Antibody Fv variants against ferredoxin

The antibody Fv described here covers a patch of ferredoxin in which exposed loops are flanked by helices and short stretches of strand. The surface mixes small nonpolar residues with polar and charged ones. Every structure and every effect on binding below is a computational prediction, and none has been measured.

Target sequence: MRIVLHERWKCIGCGACAAVAPDFWEMSDDGYADLKDCEREEVEEGVKETRKLKKEEEDENQNAADSCPAECIHVKDED

Starting design: VH: QVQLVQSGAEVKKPGASVKVSCKAFGYNFTRGPMHWVRQAPGQGLEWVGWIVLIYGDTNYAQKFQGRVTMTRDTSISTAYMELSRLRSDDTAVYYCARQIPGTNGAAIWGQGTMVTVSS VL: DIQMTQSPSSVSASVGDRVTIACRASESVLVLLNWYQQRPGKAPQLLIYAADKLHSGVPSRFSGSGSGTDFTLTINSLQPEDFATYYCQQTRKTPETFGGGTKLEIK

Predicted complex (target, then binder):
Amino acid sequence: MRIVLHERWKCIGCGACAAVAPDFWEMSDDGYADLKDCEREEVEEGVKETRKLKKEEEDENQNAADSCPAECIHVKDED
Amino acid sequence: QVQLVQSGAEVKKPGASVKVSCKAFGYNFTRGPMHWVRQAPGQGLEWVGWIVLIYGDTNYAQKFQGRVTMTRDTSISTAYMELSRLRSDDTAVYYCARQIPGTNGAAIWGQGTMVTVSS
Amino acid sequence: DIQMTQSPSSVSASVGDRVTIACRASESVLVLLNWYQQRPGKAPQLLIYAADKLHSGVPSRFSGSGSGTDFTLTINSLQPEDFATYYCQQTRKTPETFGGGTKLEIK
């Protein structure tokens, strides 16, 4: 199962992900990106967001990951 | 009011180094990367690189790799760009610029620092 | 590196005219394309980000369109303050390259 993972504590607020994949990403009032319809977990470093992806959703989120200057978005296999 | 204020003009000889500062006012300094962009007289804009202010990570255009160093001091909300082994074709206005959260464009620009490299 | 090509390099126009400036990327930049205005002696100012989104405070006579490799900036009903140089910039991949600029001159 493929997921998209967002290390929100690394986000710098550039807005590229929301521009590239608006069905999955939006900018929060605090200036950082939020992953839509995700599972949110507080870990030692900060907020981690995860969302399962259908096969057809992988490329769009990989484009968001590739466009993130802080490298805070990862498309990967679920552990 | 959000603004970026840069250090003053510099005149340098070939082979020297220059360090330009960029001080931020009126916002959370660490939100968004700081970009450096230069413009030679009568020419277009050229991206030099960025620094991710919260972490200090950098990315430089290949032509500047090995000659440019970008740093920051978060305690005084200031970013720096140092360019070494200056050549006459490094003569340009150097700008710092930053994105604001929610835009992926550089919404805030410093006033520019003229760096002149001449014999 | 992604090459950004602007056309035309200059254009002469009158107040009230409609002007269109083109920007082409050597490979897809998705919608990650910005437009800047630079008046003589001033720093650039952001006009459009993400291809078609108007930056806060920019007059509605400015609009952007396009995706992938082909982008357009349109200025409707030119005003005296619009005579400047315009640059596109892609932000999909580093180096975040600019186009060569389009100088908009008064007729």
């Amino acid at each position: 199962m493929r997921i998209v993972l967002h290390e929100r504590w690394k986000c710098i607020g550039c807005g590229a992900c929301a521009a590239v994949a608006p069905d999955f990403w939006e900018m929060s009032d605090d200036g950082y990106a939020d992953l839509k319809d995700c599972e949110r977990e507080e870990v030692e470093e900060g907020v981690k967001e995860t969302r399962k992806l259908k096969k057809e959703e992988e490329d769009e989120n990989q484009n968001a990951a590739d466009s993130c200057p802080a490298e805070c978005i990862h498309v990967k296999d679920e552990d | 009011q959000v603004q970026l204020v840069q250090s003053g003009a510099e005149v340098k000889k070939p082979g020297a180094s220059v360090k330009v500062s960029c001080k931020a006012f009126g916002y959370n300094f660490t939100r968004g990367p700081m970009h450096w962009v230069r413009q030679a007289p009568g020419q277009g804009l050229e991206w030099v690189g960025w620094i991710v202010l919260i972490y200090g990570d950098t990315n430089y255009a290949q032509k500047f790799q090995g000659r440019v160093t970008m740093t920051r001091d978060t305690s005084i909300s200031t970013a720096y760009m140092e360019l070494s082994r200056l050549r006459s074709d490094d003569t340009a206005v150097y700008y710092c610029a930053r994105q604001i959260p929610g835009t992926n464009g550089a919404a805030i620009w410093g006033q520019g620092t003229m760096v002149t490299v001449s014999s | 590196d992604i090459q950004m090509t602007q056309s035309p390099s200059s254009v002469s126009a009158s107040v009230g005219d409609r002007v269109t400036i083109a920007c082409r990327a050597s490979e897809s930049v998705l919608v990650l394309l910005n437009w800047y205005q630079q008046r003589p002696g001033k720093a650039p100012q952001l006009l459009i980000y993400a291809a078609d989104k108007l930056h806060s405070g920019v007059p509605s006579r400015f609009s952007g369109s396009g995706s992938g490799t082909d982008f357009t900036l349109t200025i409707n009903s030119l005003q005296p303050e619009d005579f400047a140089t315009y640059y596109c910039q892609q932000t999909r991949k580093t180096p975040e390259t600019f186009g060569g600029g389009t100088k908009l001159e008064i007729k």

Residues are numbered sequentially along each chain, without an antibody numbering scheme. Each candidate is built from and compared with the baseline, the best design up to that point.

The first candidate, heavy-chain Tyr55Gln with light-chain Val31Ile, is expected to reduce affinity. In CDR-H2, Tyr55 hydrogen-bonds to the backbone of target Trp9 and Lys10 and lies against Lys10, which glutamine only grazes. In CDR-L1, isoleucine meets target Ala19 just as valine does. A backbone hydrogen bond between heavy-chain Asn104 and target Cys14 also disappears. The visible losses are on the heavy-chain side, although neither mutation is tested alone.

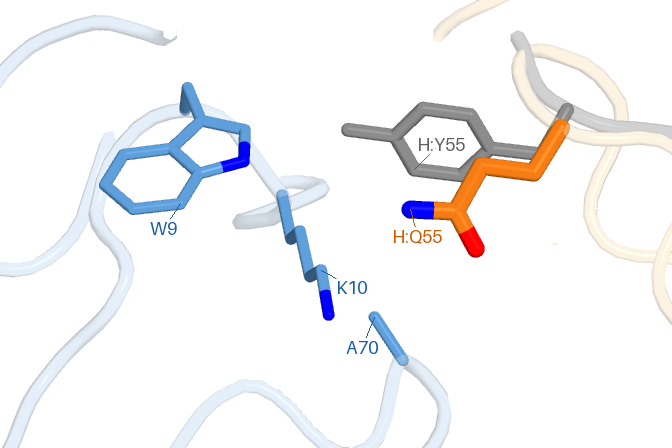
Heavy-chain Tyr55Gln beside target Trp9, Lys10 and Ala70, with the old side chain in gray, the new one in orange and target residues in blue. Dashes in these pictures mark polar contacts in a single prediction; the discussion ignores those that don't recur across predictions.

With heavy-chain Tyr55Phe and light-chain Leu32Phe, the modelled interaction gets much weaker. The first mutation removes the hydroxyl that bonds to the target backbone, and the second enlarges a CDR-L1 residue seated against target Ala16 and Val20. The complex cannot be modelled reliably, so crowding at this helix is only a possible explanation.

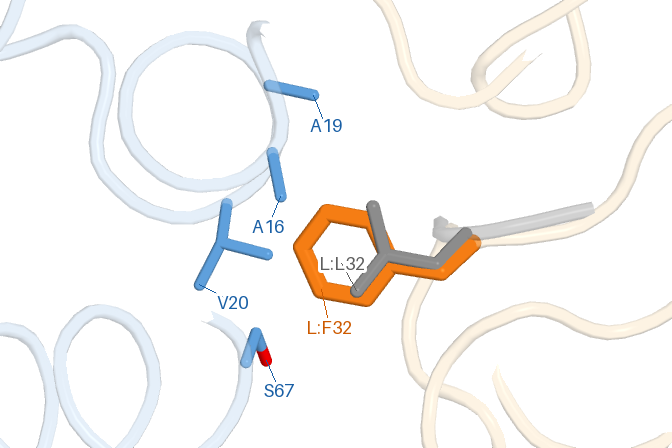
Light-chain Leu32Phe near target Ala16, Ala19, Val20 and Ser67, with the candidate superimposed on the baseline pose.

Light-chain Leu30His/Arg92Leu is a far poorer predicted binder. In the baseline, Leu30 of CDR-L1 rests on target Val20 and Asn63, and Arg92 of CDR-L3 hydrogen-bonds to Asn63. The pair makes a nonpolar contact more polar and removes a hydrogen-bond donor. Either could matter, but the candidate's placement is too uncertain to assign new contacts.

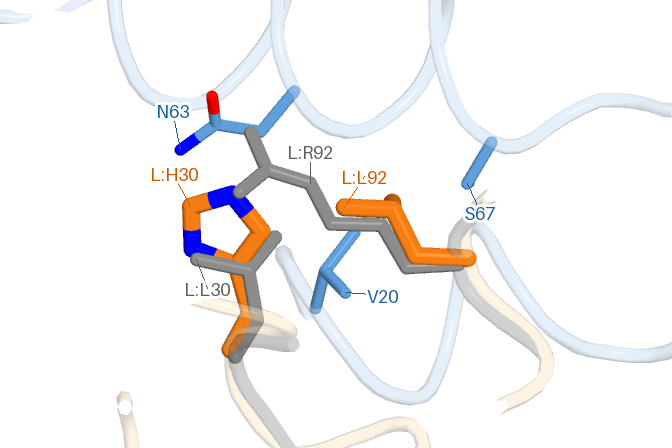
Light-chain Leu30His/Arg92Leu with target Val20, Asn63 and Ser67.

Heavy-chain Arg31Asp is predicted to be harmless, though no improvement. This CDR-H1 residue exchanges a hydrogen bond to the backbone of target Asp30 for one to Tyr32, while heavy-chain Gln99 gains a bond to the backbone of target Cys14. Tolerance of a charge reversal suggests that the positive charge is dispensable. The starting design remains the baseline.

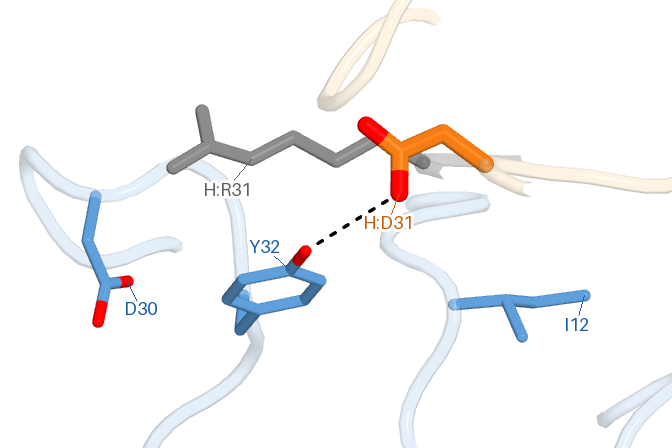
Heavy-chain Arg31Asp with target Ile12, Asp30 and Tyr32.

Heavy-chain Pro33Met/Thr103Val outperforms the baseline in silico. Pro33 in CDR-H1 contacts target Ile12, whereas the longer, flexible methionine reaches both Ile12 and Pro69. Position 103 in CDR-H3 has little contact before or after. Elsewhere in the heavy chain, Val52 settles against target Ile12, Gln99 bonds to the backbone of target Gly13, and Asn104 now uses its side chain instead of its backbone to bond to target Cys14. Fuller coverage of the nonpolar patch is a plausible cause, but the two mutations are not separated. Both enter the baseline.

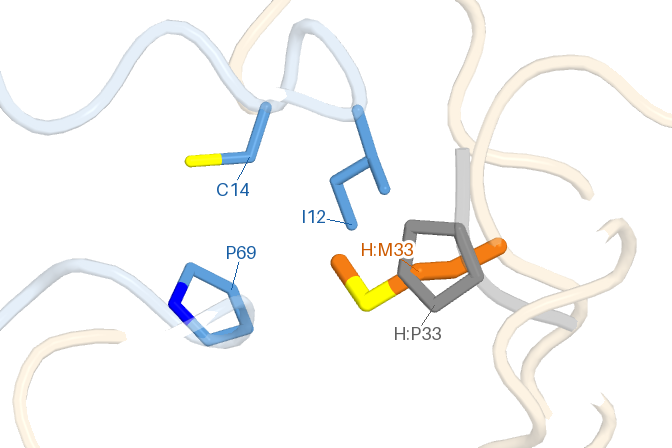
Heavy-chain Pro33Met with target Ile12, Cys14 and Pro69.

Heavy-chain Gln99Asn leaves predicted affinity about the same. Shorter by one methylene, this CDR-H3 side chain loses its bond to the backbone of target Gly13 and most of its contact with Cys14. Heavy-chain Asn104 returns to a backbone-to-backbone bond with target Cys14 and gains contact with Ala16, which may compensate. Gln99 is retained.

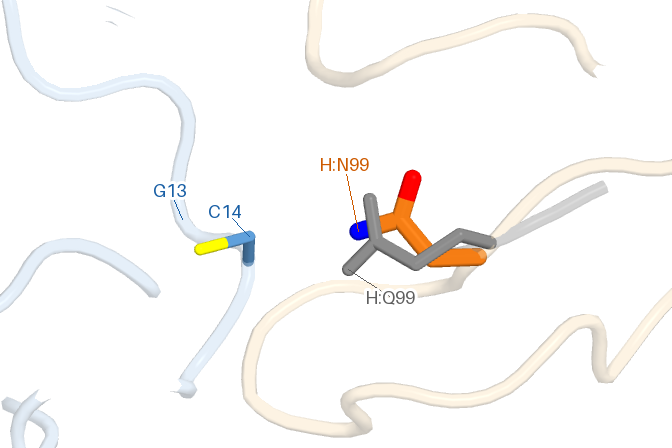
Heavy-chain Gln99Asn with target Gly13 and Cys14.

Heavy-chain Pro101Arg/Val103Leu is expected to reduce affinity sharply. Pro101 lies against target Gly31, whereas arginine gives up that contact and merely brushes Gly13. Leucine at 103 stays as peripheral as valine. Because proline restricts the backbone, its replacement may also disturb the shape of CDR-H3, although a contribution from leucine cannot be excluded.

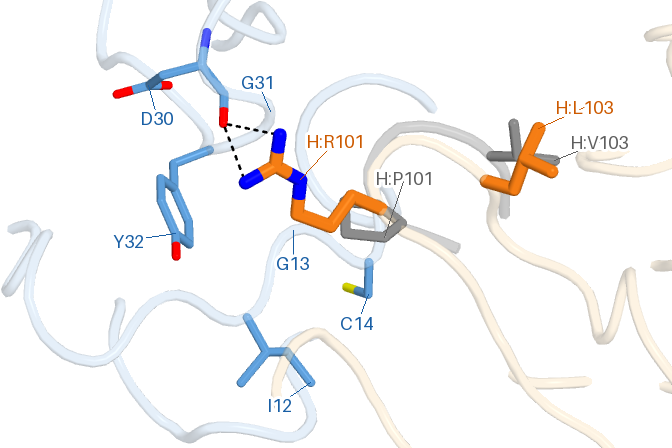
Heavy-chain Pro101Arg/Val103Leu with target Ile12, Gly13, Cys14, Asp30, Gly31 and Tyr32.

The pair heavy-chain Tyr55Arg/Gly102Asn is predicted to be very harmful. In this baseline Tyr55 only skims target Trp9, Lys10 and Ile12, while Gly102 of CDR-H3 forms a backbone-to-backbone hydrogen bond with target Gly13. Glycine permits close approaches and unusual backbone angles, so adding a side chain may disrupt that pairing. No dependable model of the complex is available to distinguish this from an effect of the arginine.

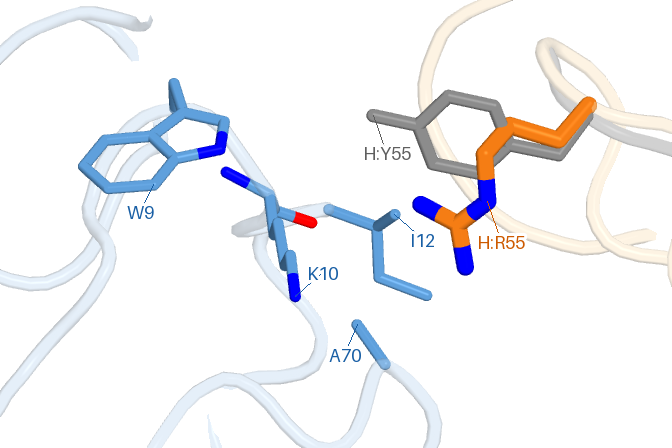
Heavy-chain Tyr55Arg near target Trp9, Lys10, Ile12 and Ala70, with the candidate superimposed on the baseline pose.

Heavy-chain Ile54Trp/Gln99Met underperforms in silico. At position 54 in CDR-H2, a marginal contact with target Ile12 becomes a marginal one with Tyr32, so the large ring adds little. Methionine at 99 preserves contact with target Cys14 but cannot replace the hydrogen bond to Gly13. Gln99Asn loses the same bond without penalty, so that loss alone does not readily explain the result.

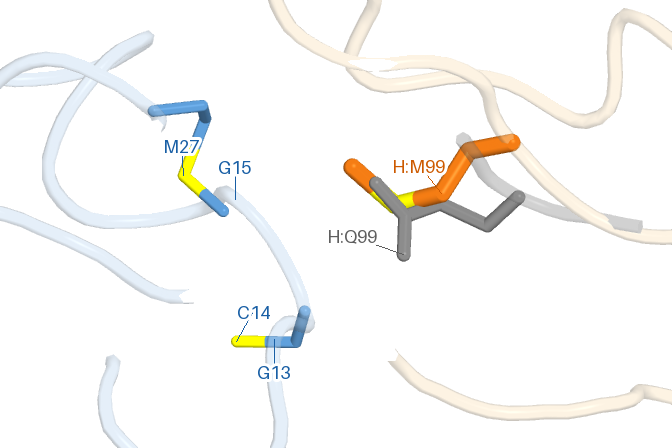
Heavy-chain Gln99Met near target Gly13, Cys14, Gly15 and Met27, with the baseline binder superimposed on the candidate's pose.

Light-chain Arg92Trp is expected to enhance affinity. In the current baseline the arginine makes only glancing contact with target Asn63 and Ser67. Tryptophan lies across Asn63, Asp66 and Ser67, and heavy-chain Asn104 gains contact with target Ala16. The broad, rigid ring probably covers this helical face better than a flexible chain does, even though the surface is polar. Trp92 is carried forward.

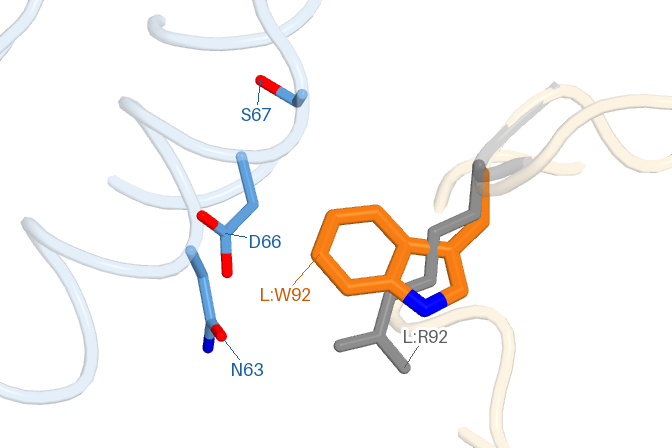
Light-chain Arg92Trp with target Asn63, Asp66 and Ser67.

Combining heavy-chain Pro101Asn with light-chain Leu32Val gives a much poorer predicted binder. The mutations remove the proline ring that meets target Gly31 and shorten the side chain that reaches target Ala16 and Val20. The new contacts cannot be assigned with confidence. Both positions have appeared in other strongly unfavorable pairs, which suggests, without proving, that the original shapes matter.

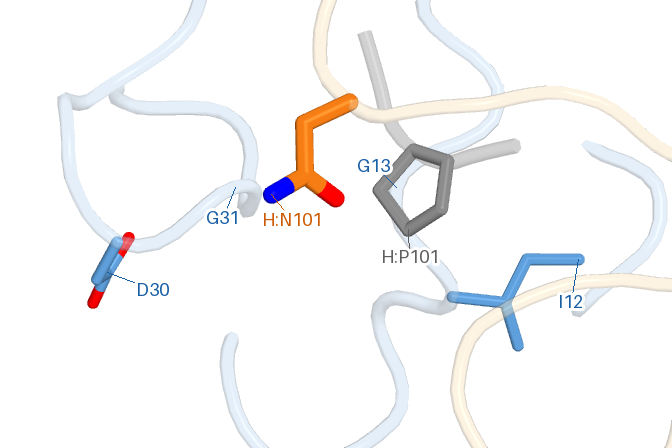
Heavy-chain Pro101Asn with target Ile12, Gly13, Asp30 and Gly31.

With heavy-chain Asn104Ile, the modelled interaction is essentially unchanged. Asparagine at this CDR-H3 position bonds to the backbone of target Cys14 and touches Ala16, while isoleucine sits against Gly15 and Ala16. Nonpolar contact appears to offset the lost hydrogen bond. The mutation is not adopted.

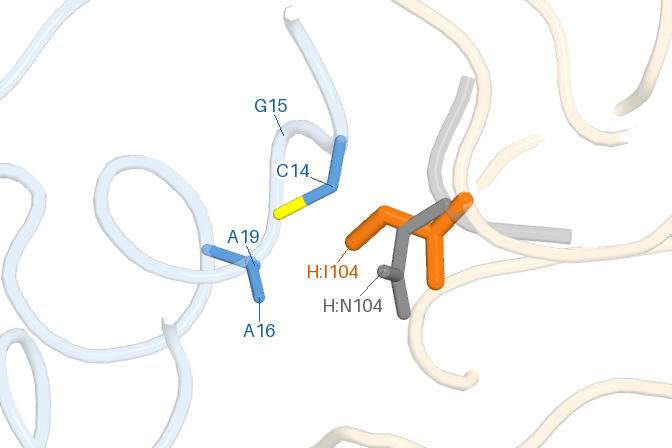
Heavy-chain Asn104Ile with target Cys14, Gly15, Ala16 and Ala19.

Heavy-chain Arg31Gln/Tyr55Phe performs on a par with the baseline in silico. Glutamine loses the arginine's bond to the backbone of target Asp30 and most of its contact with Tyr32. Phenylalanine stays against target Lys10 but lacks the bond that tyrosine makes to its backbone in this baseline. Neither hydrogen bond seems essential, which casts suspicion on light-chain Leu32Phe in the earlier pairing with Tyr55Phe. The baseline stands.

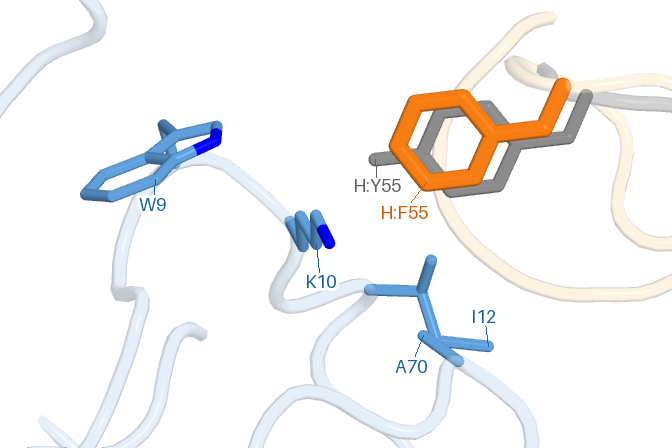
Heavy-chain Tyr55Phe with target Trp9, Lys10, Ile12 and Ala70.

Heavy-chain Val52Ile/Asn104Thr is predicted to be helpful. With one more carbon, position 52 in CDR-H2 extends from target Ile12 to Pro69, the same pair covered by heavy-chain Met33. Threonine at 104 rests on target Gly15, giving up the bond to Cys14 and the contact with Ala16. Tighter nonpolar packing is a reasonable inference, but neither mutation can be credited alone. This candidate becomes the baseline.

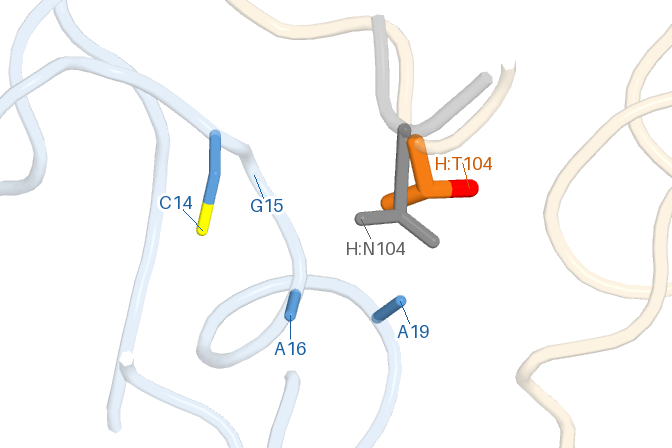
Heavy-chain Asn104Thr with target Cys14, Gly15, Ala16 and Ala19.

When heavy-chain Thr104Ile accompanies light-chain Trp92Ala, the modelled interaction gets weaker. Isoleucine keeps the contact with target Gly15 and adds Ala16. Alanine, however, uncovers target Asn63 and Ser67 and scarcely reaches Asp66. Given the earlier single mutations at these positions, loss of the tryptophan is the likelier cause.

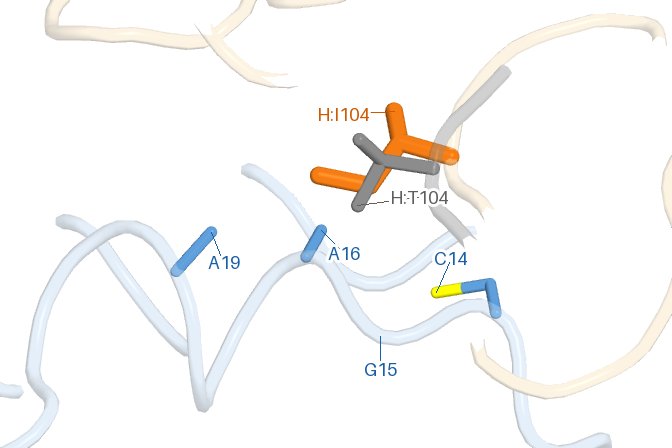
Heavy-chain Thr104Ile with target Cys14, Gly15, Ala16 and Ala19.

Light-chain Leu32Phe/Ala50Gly underperforms by a wide margin in silico. Phenylalanine retains target Ala16 and Val20 and also reaches Ser67, while glycine in CDR-L2 loses a faint contact with target Ala19. Heavy-chain Tyr55 separates from target Ile12, and light-chain Val31 from target Val20. The larger ring may shift the fit of the Fv, consistent with the other Leu32Phe candidate, although glycine could also loosen its own loop. Neither mutation is kept.

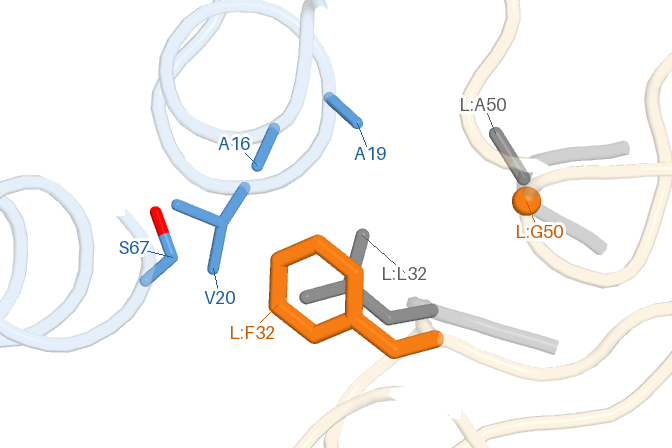
Light-chain Leu32Phe/Ala50Gly with target Ala16, Ala19, Val20 and Ser67.

The best design overall carries heavy-chain Pro33Met/Val52Ile/Thr103Val/Asn104Thr and light-chain Arg92Trp. It is a far better predicted binder than the starting design, and its interface is modelled with confidence.

Final design: VH: QVQLVQSGAEVKKPGASVKVSCKAFGYNFTRGMMHWVRQAPGQGLEWVGWIILIYGDTNYAQKFQGRVTMTRDTSISTAYMELSRLRSDDTAVYYCARQIPGVTGAAIWGQGTMVTVSS VL: DIQMTQSPSSVSASVGDRVTIACRASESVLVLLNWYQQRPGKAPQLLIYAADKLHSGVPSRFSGSGSGTDFTLTINSLQPEDFATYYCQQTWKTPETFGGGTKLEIK

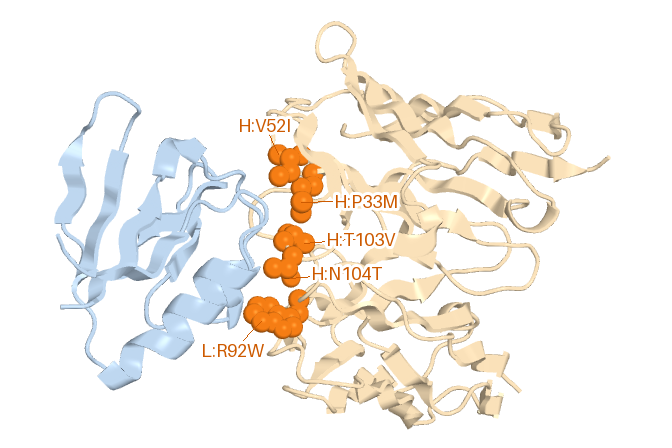
The final complex, with ferredoxin in pale blue, the Fv in pale orange and side chains that differ from the starting design as orange spheres.

The predictions favor a binder that surrounds a few backbone hydrogen bonds with well-fitted packing. Target Ile12 and Pro69 suit sizeable nonpolar side chains, supplied by heavy-chain Met33 and Ile52, with Trp50 also on Pro69. The target helix bearing Asn63, Asp66 and Ser67 favors a broad aromatic at light-chain position 92 over arginine or alanine. Target Ala16, Ala19 and Val20 are matched by the aliphatic light-chain Leu30, Val31 and Leu32. In CDR-H3, Gln99 and Gly102 bond to the backbone of target Gly13, and Pro101 meets target Gly31.

Heavy-chain positions 31 and 104 tolerate varied chemistry in these models, position 99 accepts a shorter amide, and position 55 appears to suit either tyrosine or phenylalanine. The changes to avoid are replacing heavy-chain Pro101 or Gly102, removing the ring at heavy-chain position 55, resizing light-chain Leu32 and making light-chain Leu30 polar, although each of these cautions rests on paired mutations.